# Editing an antibody against a DUF488 family protein

The target is a DUF488 family protein: MPTTPAPAPDVRVRRVYEPPSPGDGTRVLVDRLWPRGLAKADAHIDVWPKALCPSTELRHWFHGPGQGDYEEFRRRYEAELAAPEAAEALDHLRTLAETGPLTLLTATRHPETSHTTVLREELTG

The starting antibody Fv, numbered sequentially along each chain: VH: QVQLQQSGPRLVRPSQTLSLTCAISGDSVNGKLRVWSWIRQSPSRGLEWLGRTYPLLPGKNDYAVSVKSRITVNPDTSRNQFTLQLNSVTPEDTALYYCARLLFGFTVPVKDPNAYWGQGTLVTVSS VL: QSALTQPASVSGSPGQSITISCTGTSSNIGNYDYVNWYQQHPDKAPKVLLYEVSERASGVSSRFSGSKSGNTASLTISGLQAEDQADYHCSSFASGSQVVFGGGTKLTVL

Predicted starting complex, target first:
Amino acid sequence: MPTTPAPAPDVRVRRVYEPPSPGDGTRVLVDRLWPRGLAKADAHIDVWPKALCPSTELRHWFHGPGQGDYEEFRRRYEAELAAPEAAEALDHLRTLAETGPLTLLTATRHPETSHTTVLREELTG
Amino acid sequence: QVQLQQSGPRLVRPSQTLSLTCAISGDSVNGKLRVWSWIRQSPSRGLEWLGRTYPLLPGKNDYAVSVKSRITVNPDTSRNQFTLQLNSVTPEDTALYYCARLLFGFTVPVKDPNAYWGQGTLVTVSS
Amino acid sequence: QSALTQPASVSGSPGQSITISCTGTSSNIGNYDYVNWYQQHPDKAPKVLLYEVSERASGVSSRFSGSKSGNTASLTISGLQAEDQADYHCSSFASGSQVVFGGGTKLTVL
């Protein structure tokens, strides 16, 4: 057992279309839909935990005619992540992050106002 | 190609412990997000899930309610295998036992979305 | 006694479509989208056909499709072939981190 404090988790967010980097560690797709134009054989994606992706209902609400608010999106999404299957997936990813980098991959153009910000906080908090 | 090879005794006396081993080739027992399961099948109960182990999350195993007090499933990284121990067996534990890597939502691999089962071990519990 | 209910047997003729039902409760199929379907030929281990209700496992023919509504999941086999004659099992994730199976359905191809 190490005698130093536990290392800070190294959790990164990248667009899925950027070339893989050797430092990416475990590459985790966190979008519900597979990225258009990207063959699975070429993607270098280790896992696709759909339980961690926002539900179809939440995505429709956020992007729908009512113009969903991001802070309300965060609250609802955090509630979805508390479901047993999502919580188990998060626990597995937290354990992997203790032993090496994790890279969260998304097709979204604006990760700073997306579900990936919430996930990174859950994995590093 | 992922293959699961089972071994263990085929006859166990009542009150003893049933021990089975599942050796893995083409995959690592402690691979990323791997979950390994034991299932049994009998004419009276059909397929029955017994439990699973999360090699990267020790202490977080899940066991079927019906056997929870008697079962242990352990990974063995050094031999690339996992085991089943079922204590205090009775004739009602007579069944065909399978090890498996089942498809499970948070552990489905992108490259190989498939389940893999061992060949099965028929275990008879009798005097 | 199985937690998920399947018909004991179904039959069909080559070329037809058949559907096998799998009925549970809100503690399994109703609240979780983790339903798997397995095909089992005599003296063989089960082989996964579908996972997550409707996703086909690697190498599985598009003749196999799945859906669910409420507490009931369904496996549909279109273009029935002689080699489809087998036992079919459903399974679901269930509350308390459990996995439950149906009792199995024997499909006969006439």
């Amino acid at each position: 057992m190490p005698t130093t404090p536990a290392p800070a988790p190294d959790v990164r967010v990248r667009r899925v279309y950027e070339p893989p980097s050797p430092g990416d560690g475990t590459r985790v797709l966190v979008d519900r839909l597979w990225p258009r134009g990207l063959a699975k054989a070429d993607a270098h994606i280790d896992v696709w935990p759909k339980a961690l992706c926002p539900s179809t209902e939440l995505r429709h609400w956020f992007h729908g005619p009512g113009q969903g608010d991001y802070e309300e999106f965060r609250r609802r999404y955090e509630a979805e992540l508390a479901a047993p299957e999502a919580a188990e997936a998060l626990d597995h990813l937290r354990t992997l992050a203790e032993t090496g980098p994790l890279t969260l991959l998304t097709a979204t153009r604006h990760p700073e106002t997306s579900h990936t910000t919430v996930l990174r906080e859950e994995l590093t908090g | 190609q992922v293959q699961l090879q089972q071994s263990g005794p085929r006859l166990v006396r009542p009150s003893q412990t049933l021990s089975l081993t599942c050796a893995i080739s083409g995959d690592s027992v402690n691979g990323k997000l791997r979950v390994w399961s034991w299932i049994r099948q009998s004419p009276s109960r059909g397929l029955e899930w017994l439990g699973r182990t999360y090699p990267l999350l020790p202490g977080k195993n899940d066991y079927a309610v019906s056997v929870k007090s008697r079962i242990t499933v352990n990974p063995d990284t050094s031999r690339n295998q996992f085991t089943l121990q079922l204590n205090s067996v009775t004739p009602e534990d007579t069944a065909l036992y399978y090890c498996a890597r089942l498809l499970f939502g948070f552990t489905v691999p992108v490259k190989d979305p498939n389940a893999y089962w061992g060949q099965g071990t028929l275990v008879t519990v009798s005097s | 006694q199985s937690a998920l209910t399947q018909p004991a047997s179904v039959s069909g003729s080559p070329g037809q479509s058949i559907t096998i039902s799998c009925t549970g409760t809100s503690s399994n199929i109703g609240n979780y989208d983790y339903v798997n379907w397995y095909q089992q030929h005599p003296d063989k281990a089960p082989k996964v056909l579908l996972y997550e209700v409707s996703e086909r496992a690697s190498g599985v023919s598009s003749r196999f499709s799945g859906s669910k509504s409420g507490n009931t999941a369904s496996l549909t086999i279109s273009g029935l072939q002689a080699e489809d004659q087998a036992d079919y099992h459903c399974s679901s994730f269930a509350s308390g981190s459990q996995v439950v199976f149906g009792g199995g359905t024997k499909l006969t191809v006439l």

All structures and outcomes here come from computation, not from experiment.

## Round 1: heavy-chain Lys32Ile

Heavy-chain Lys32, in CDR-H1, rests against target Thr26 and forms a salt bridge with target Asp46. After Lys32Ile, predicted affinity is sharply reduced, so the starting antibody remains the working design.

The variant cannot be placed reliably on the target, leaving its contacts unknown. A branched hydrocarbon is probably a poor partner for these two polar residues.

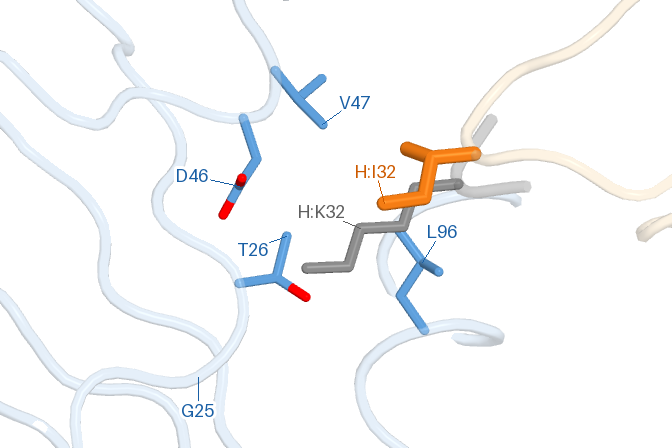
Heavy-chain Lys32Ile, with the old side chain in gray, the new one in orange and target residues, including Thr26 and Asp46, in blue. Throughout, dashed lines are the polar contacts of just the one model drawn; the text goes by what most predictions agree on, which may be fewer bonds.

## Round 2: heavy-chain Tyr54His

In CDR-H2, heavy-chain Tyr54 leans on target His92. Of the working design and the Tyr54His variant, neither is predicted to be the better binder, and tyrosine stays.

The smaller histidine makes no consistent contact with the target, which suggests that the original one contributes little.

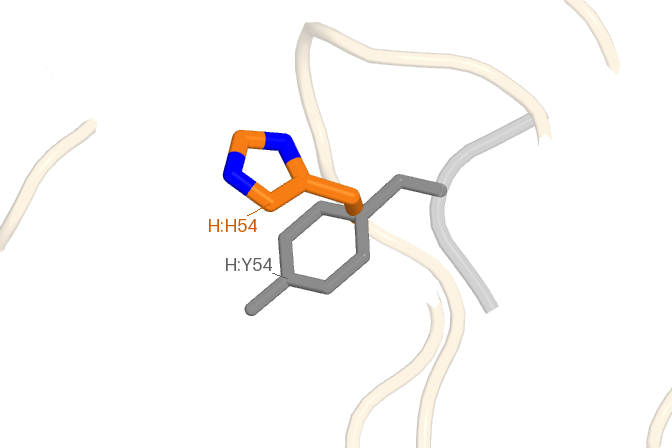
Heavy-chain Tyr54His, with the old binder laid onto the new pose and no target residue near enough to draw.

## Round 3: heavy-chain Val110Glu

Heavy-chain Val110, in CDR-H3, nestles among target Trp34, Lys40, Ile45 and Val47. With Val110Glu in place, predicted binding is much weaker than for the working design, and the edit is dropped.

No trustworthy pose emerges. Despite the nearby lysine, this patch is mostly hydrophobic, and stripping water from a carboxylate to bury it there is likely costly.

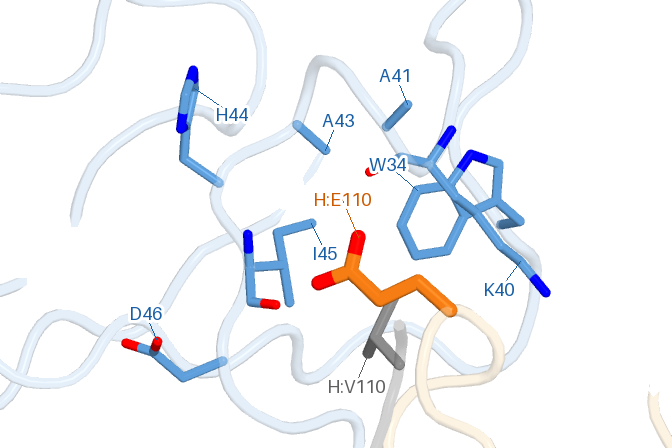
Heavy-chain Val110Glu, laid onto the earlier design's pose beside target Trp34, Lys40, Ile45 and Asp46.

## Round 4: heavy-chain Val110Leu

Val110Leu puts one more carbon into the heavy-chain side chain that meets target Trp34, Lys40, Ile45 and Val47. Modelled with the target, the variant seems a weaker binder, so valine is kept.

Leucine's contacts are uncertain because the complex has no dependable pose. Hydrophobicity alone appears insufficient, and the site may prefer valine's compact shape.

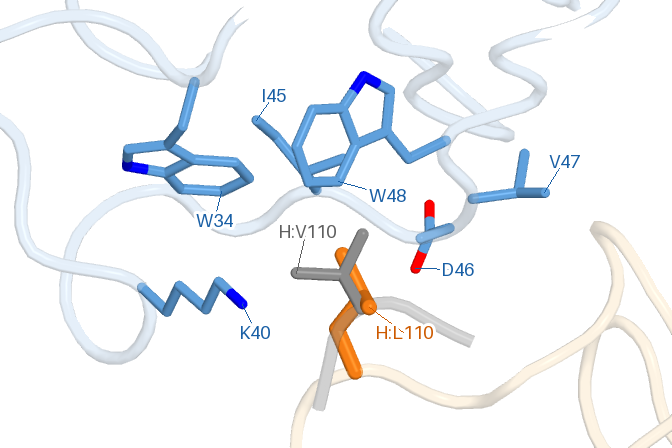
Heavy-chain Val110Leu among target Trp34, Lys40, Ile45 and Val47.

## Round 5: heavy-chain Lys32Arg

Lys32Arg preserves the positive charge of the heavy-chain lysine that touches target Thr26 and pairs with Asp46. Against the working design, predicted binding is weaker, and the edit is set aside.

This variant also lacks a reliable placement. Charge seems not to be enough here, and arginine's larger end group may be hard to accommodate.

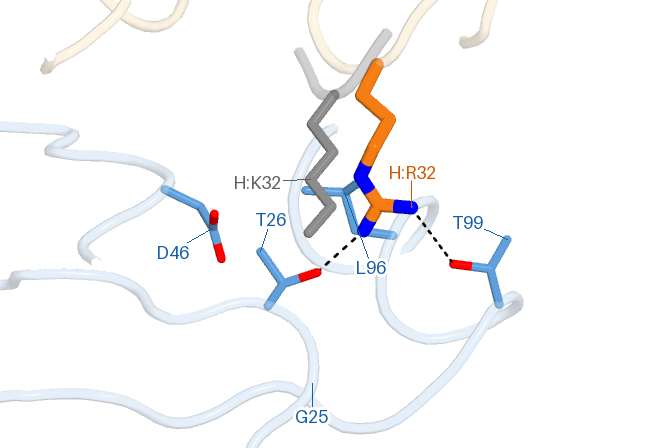
Heavy-chain Lys32Arg near target Gly25, Thr26 and Asp46.

## Round 6: light-chain Phe93Tyr

Light-chain Phe93, in CDR-L3, has no persistent contact with the target. After Phe93Tyr adds a hydroxyl to its ring, predicted affinity is improved, and the edit enters the working design.

The tyrosine makes no lasting contact in this model either, so the contacts do not explain the gain.

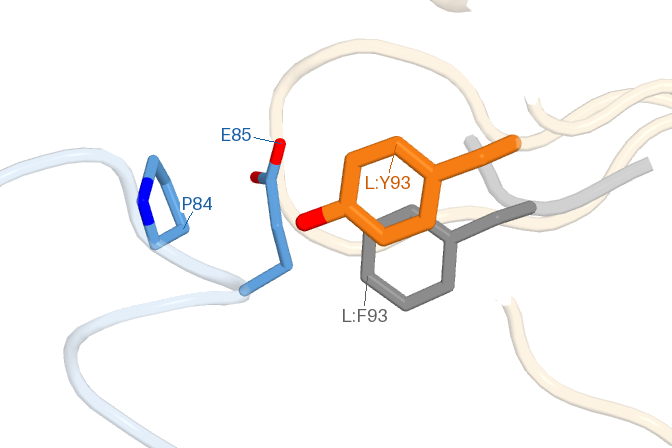
Light-chain Phe93Tyr with target Pro84 and Glu85.

## Round 7: heavy-chain Leu56Phe

Heavy-chain Leu56, in CDR-H2, lies against target Leu96. Between the working design and the Leu56Phe variant, the better predicted binder is the variant, which is carried forward.

Phenylalanine meets the same leucine. Its broad ring may cover that hydrophobic side chain more fully.

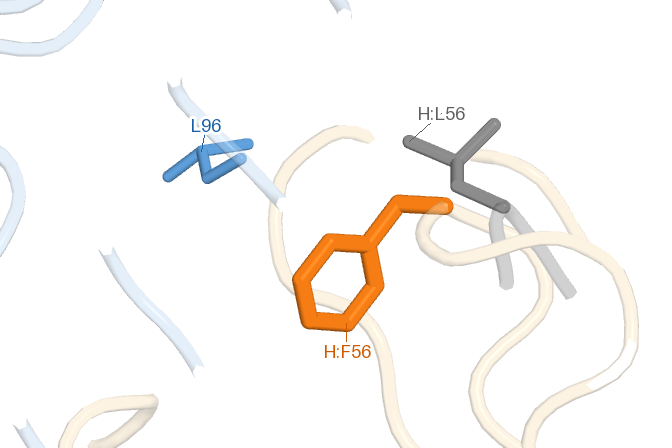
Heavy-chain Leu56Phe beside target Leu96, with the old binder laid onto the new pose.

## Round 8: heavy-chain Phe106Leu

In the working design, heavy-chain Phe106 of CDR-H3 presses against His92 and Leu93 on a target helix. With Phe106Leu in place, binding is predicted to be weaker, so phenylalanine stays.

Leucine touches target Ala89 instead of those two residues. The aromatic ring probably supplies reach and a flat surface that leucine cannot match.

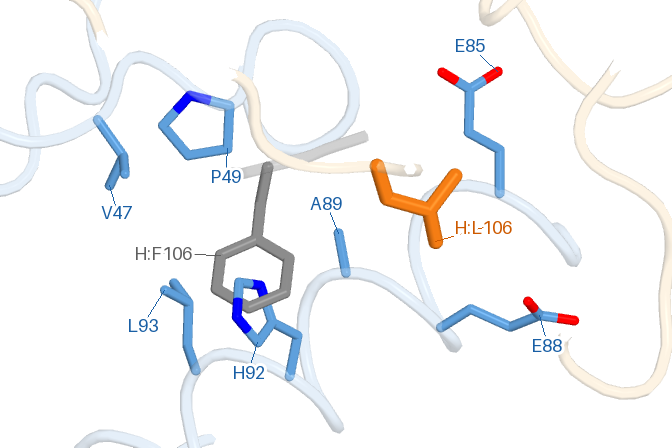
Heavy-chain Phe106Leu with target residues including Ala89, His92 and Leu93.

## Round 9: light-chain Asp33Asn

Light-chain Asp33, in CDR-L1, hydrogen-bonds through its backbone to target Glu85, with the two negative charges close together. The modelled Asp33Asn variant appears to bind more strongly and becomes the working design.

Asparagine keeps the backbone bond and adds a side-chain hydrogen bond to Glu85. The likely benefit is that repulsion gives way to attraction with almost no change in size.

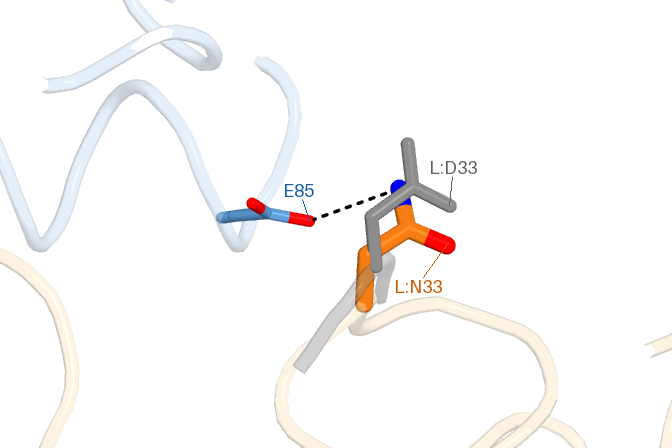
Light-chain Asp33Asn next to target Glu85.

## Round 10: light-chain Tyr32Phe

Light-chain Tyr32, in CDR-L1, lies across target Pro84, Glu85 and Glu88 and hydrogen-bonds to Glu88. Tyr32Phe and the working design are about equivalent in predicted binding, and tyrosine is retained.

Phenylalanine loses the hydrogen bond but touches the same residues, while light-chain Asn33 gains packing against Glu85. The ring seems to matter more than its hydroxyl.

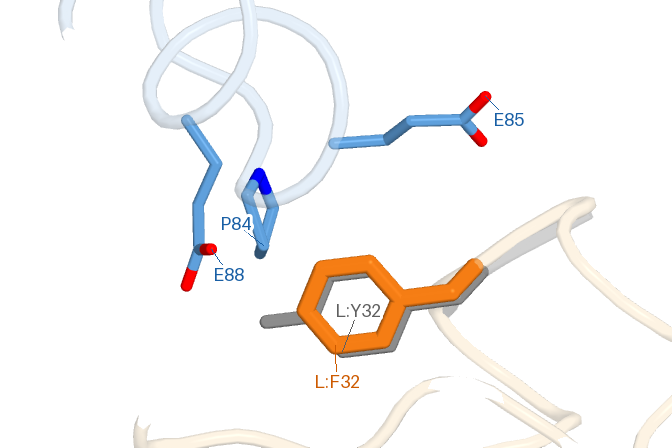
Light-chain Tyr32Phe alongside target Pro84, Glu85 and Glu88.

## Round 11: heavy-chain Lys32His

Heavy-chain Lys32 now hydrogen-bonds to the backbone of target Gly25 and sits against Asp46 in a salt bridge. After Lys32His, computed affinity is improved, and the working design takes the edit.

Histidine trades those contacts for a hydrogen bond to target Thr26. Taken with isoleucine and arginine, both tried on an earlier design, this suggests that a compact polar side chain matters more than a positive charge.

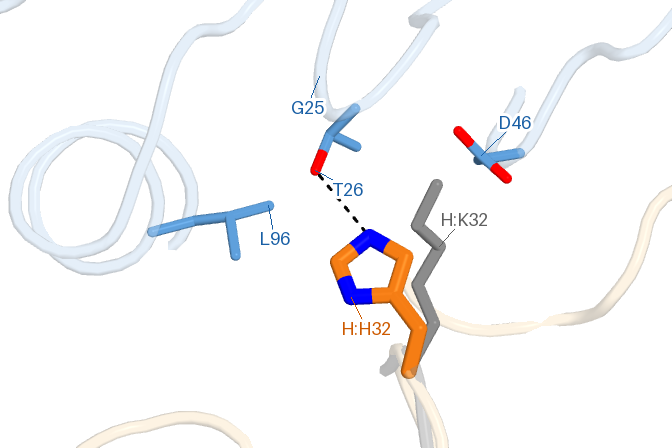
Heavy-chain Lys32His near target Gly25, Thr26 and Asp46.

## Round 12: heavy-chain Thr107Phe

Heavy-chain Thr107, in CDR-H3, only grazes target Val47. Of the working design and the Thr107Phe variant, the variant is expected to bind better, so it is adopted.

The new ring reaches target His92 and Leu96, and heavy-chain Phe106 picks up target Val47 and Pro49. This added packing apparently outweighs the loss of side-chain hydrogen bonds from heavy-chain His32 to target Thr26 and from light-chain Asn33 to target Glu85.

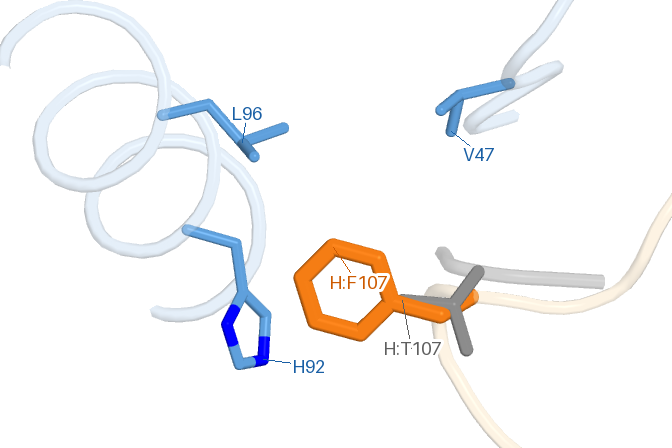
Heavy-chain Thr107Phe with target Val47, His92 and Leu96.

## Round 13: light-chain Tyr32Lys

Tyr32Lys puts a flexible, positive side chain in place of the light-chain tyrosine that covers target Pro84, Glu85 and Glu88 and hydrogen-bonds to Glu88. Compared with the working design, predicted binding is far weaker, and the edit is discarded.

Lysine forms a salt bridge with Glu88, and the hydrogen bonds lost in round 12 return. However, the ring's packing disappears, and light-chain Tyr93 loses the hydrogen bond and packing it has by now acquired with Glu88. A charge pair seems a poor substitute for these aromatic contacts.

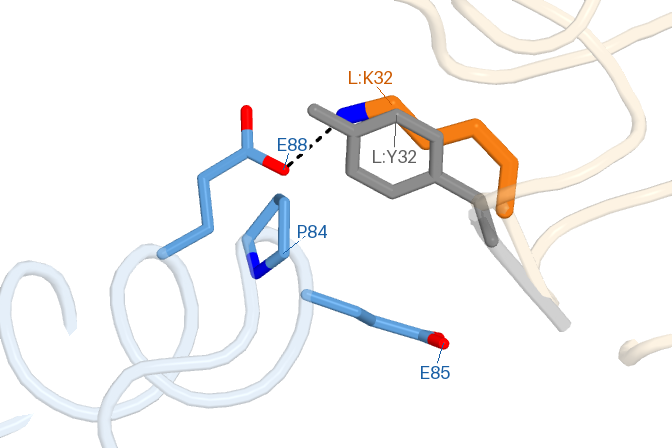
Light-chain Tyr32Lys beside target Pro84, Glu85 and Glu88.

## Round 14: light-chain Asn33His

Light-chain Asn33 now holds target Glu85 only through a backbone hydrogen bond. After Asn33His, predicted affinity is essentially unchanged, so asparagine remains.

Histidine keeps that bond and adds packing and a side-chain hydrogen bond to Glu85, without evident benefit. Perhaps the main requirement here is to avoid a negative charge.

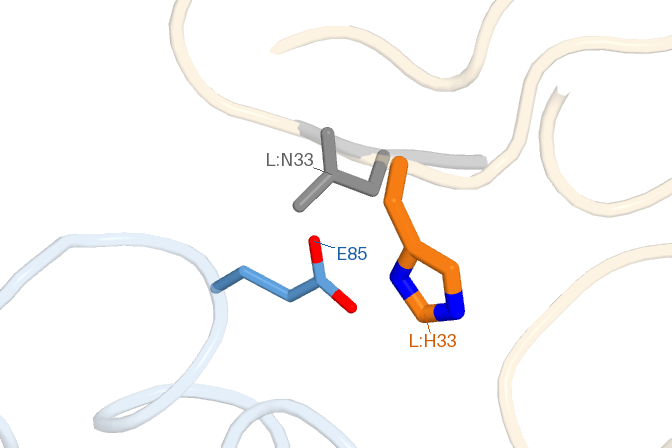
Light-chain Asn33His next to target Glu85.

## Round 15: light-chain Tyr34Arg

Light-chain Tyr34, in CDR-L1, rests on target Glu85. Between the working design and the Tyr34Arg variant, neither leads in predicted binding, and the edit is not kept.

Arginine keeps the packing and adds a salt bridge to Glu85, while heavy-chain His32 regains its bond to target Thr26. Heavy-chain Phe106, meanwhile, leaves target Val47, Pro49 and Leu93 for Glu85 and Glu88. The polar gains and hydrophobic losses may cancel.

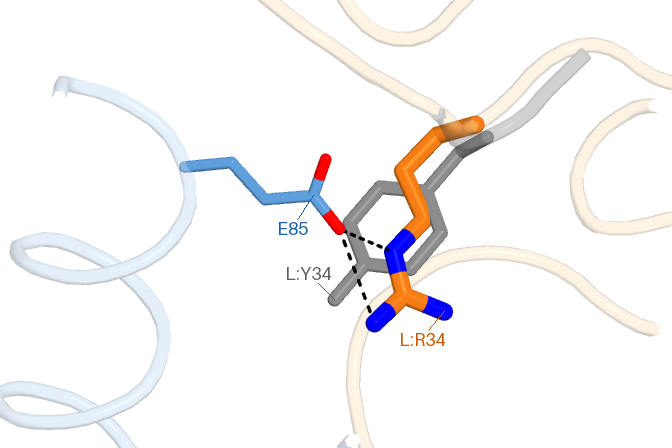
Light-chain Tyr34Arg beside target Glu85.

## The resulting design

The best design overall is the working design from round 12: VH: QVQLQQSGPRLVRPSQTLSLTCAISGDSVNGHLRVWSWIRQSPSRGLEWLGRTYPFLPGKNDYAVSVKSRITVNPDTSRNQFTLQLNSVTPEDTALYYCARLLFGFFVPVKDPNAYWGQGTLVTVSS VL: QSALTQPASVSGSPGQSITISCTGTSSNIGNYNYVNWYQQHPDKAPKVLLYEVSERASGVSSRFSGSKSGNTASLTISGLQAEDQADYHCSSYASGSQVVFGGGTKLTVL

It carries heavy-chain Lys32His, Leu56Phe and Thr107Phe with light-chain Asp33Asn and Phe93Tyr. It is predicted to bind far better than the start, and its interface is modelled with confidence.

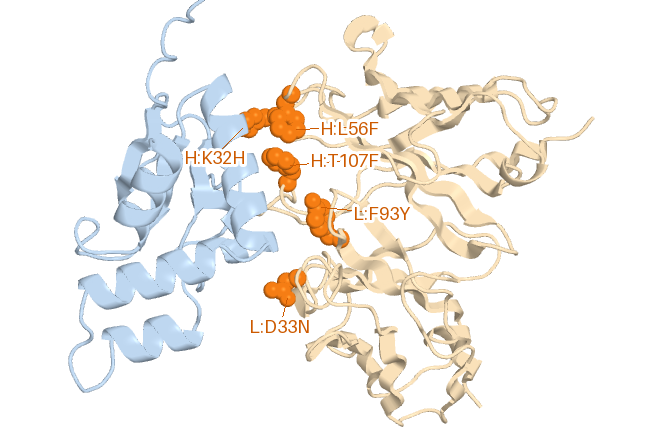
The whole final complex, with the target in pale blue, the binder in pale orange and side chains that differ from the start as orange spheres.

## What this target wants from a binder

On the heavy chain, the predictions favor aromatic packing: Phe56, Phe106 and Phe107 together cover target Ala89, His92, Leu93 and Leu96, plus nearby Val47 and Pro49. They also favor a small hydrophobic valine at heavy-chain position 110, against target Trp34, Lys40, Ile45 and Val47, and a compact polar histidine at heavy-chain position 32.

On the light chain, which faces target Pro84, Glu85 and Glu88, they favor an aromatic ring at position 32, a neutral polar residue at 33 and tyrosine at 93. Position 34 accepts tyrosine or arginine. Light-chain Glu52 forms a salt bridge with target Lys50, though no edit tests its value.

The predictions argue against glutamate or leucine at heavy-chain 110, isoleucine or arginine at heavy-chain 32, an acid at light-chain 33, and removing the rings at heavy-chain 106 or light-chain 32. In these models, a new salt bridge brings no net gain when it comes at the cost of aromatic packing.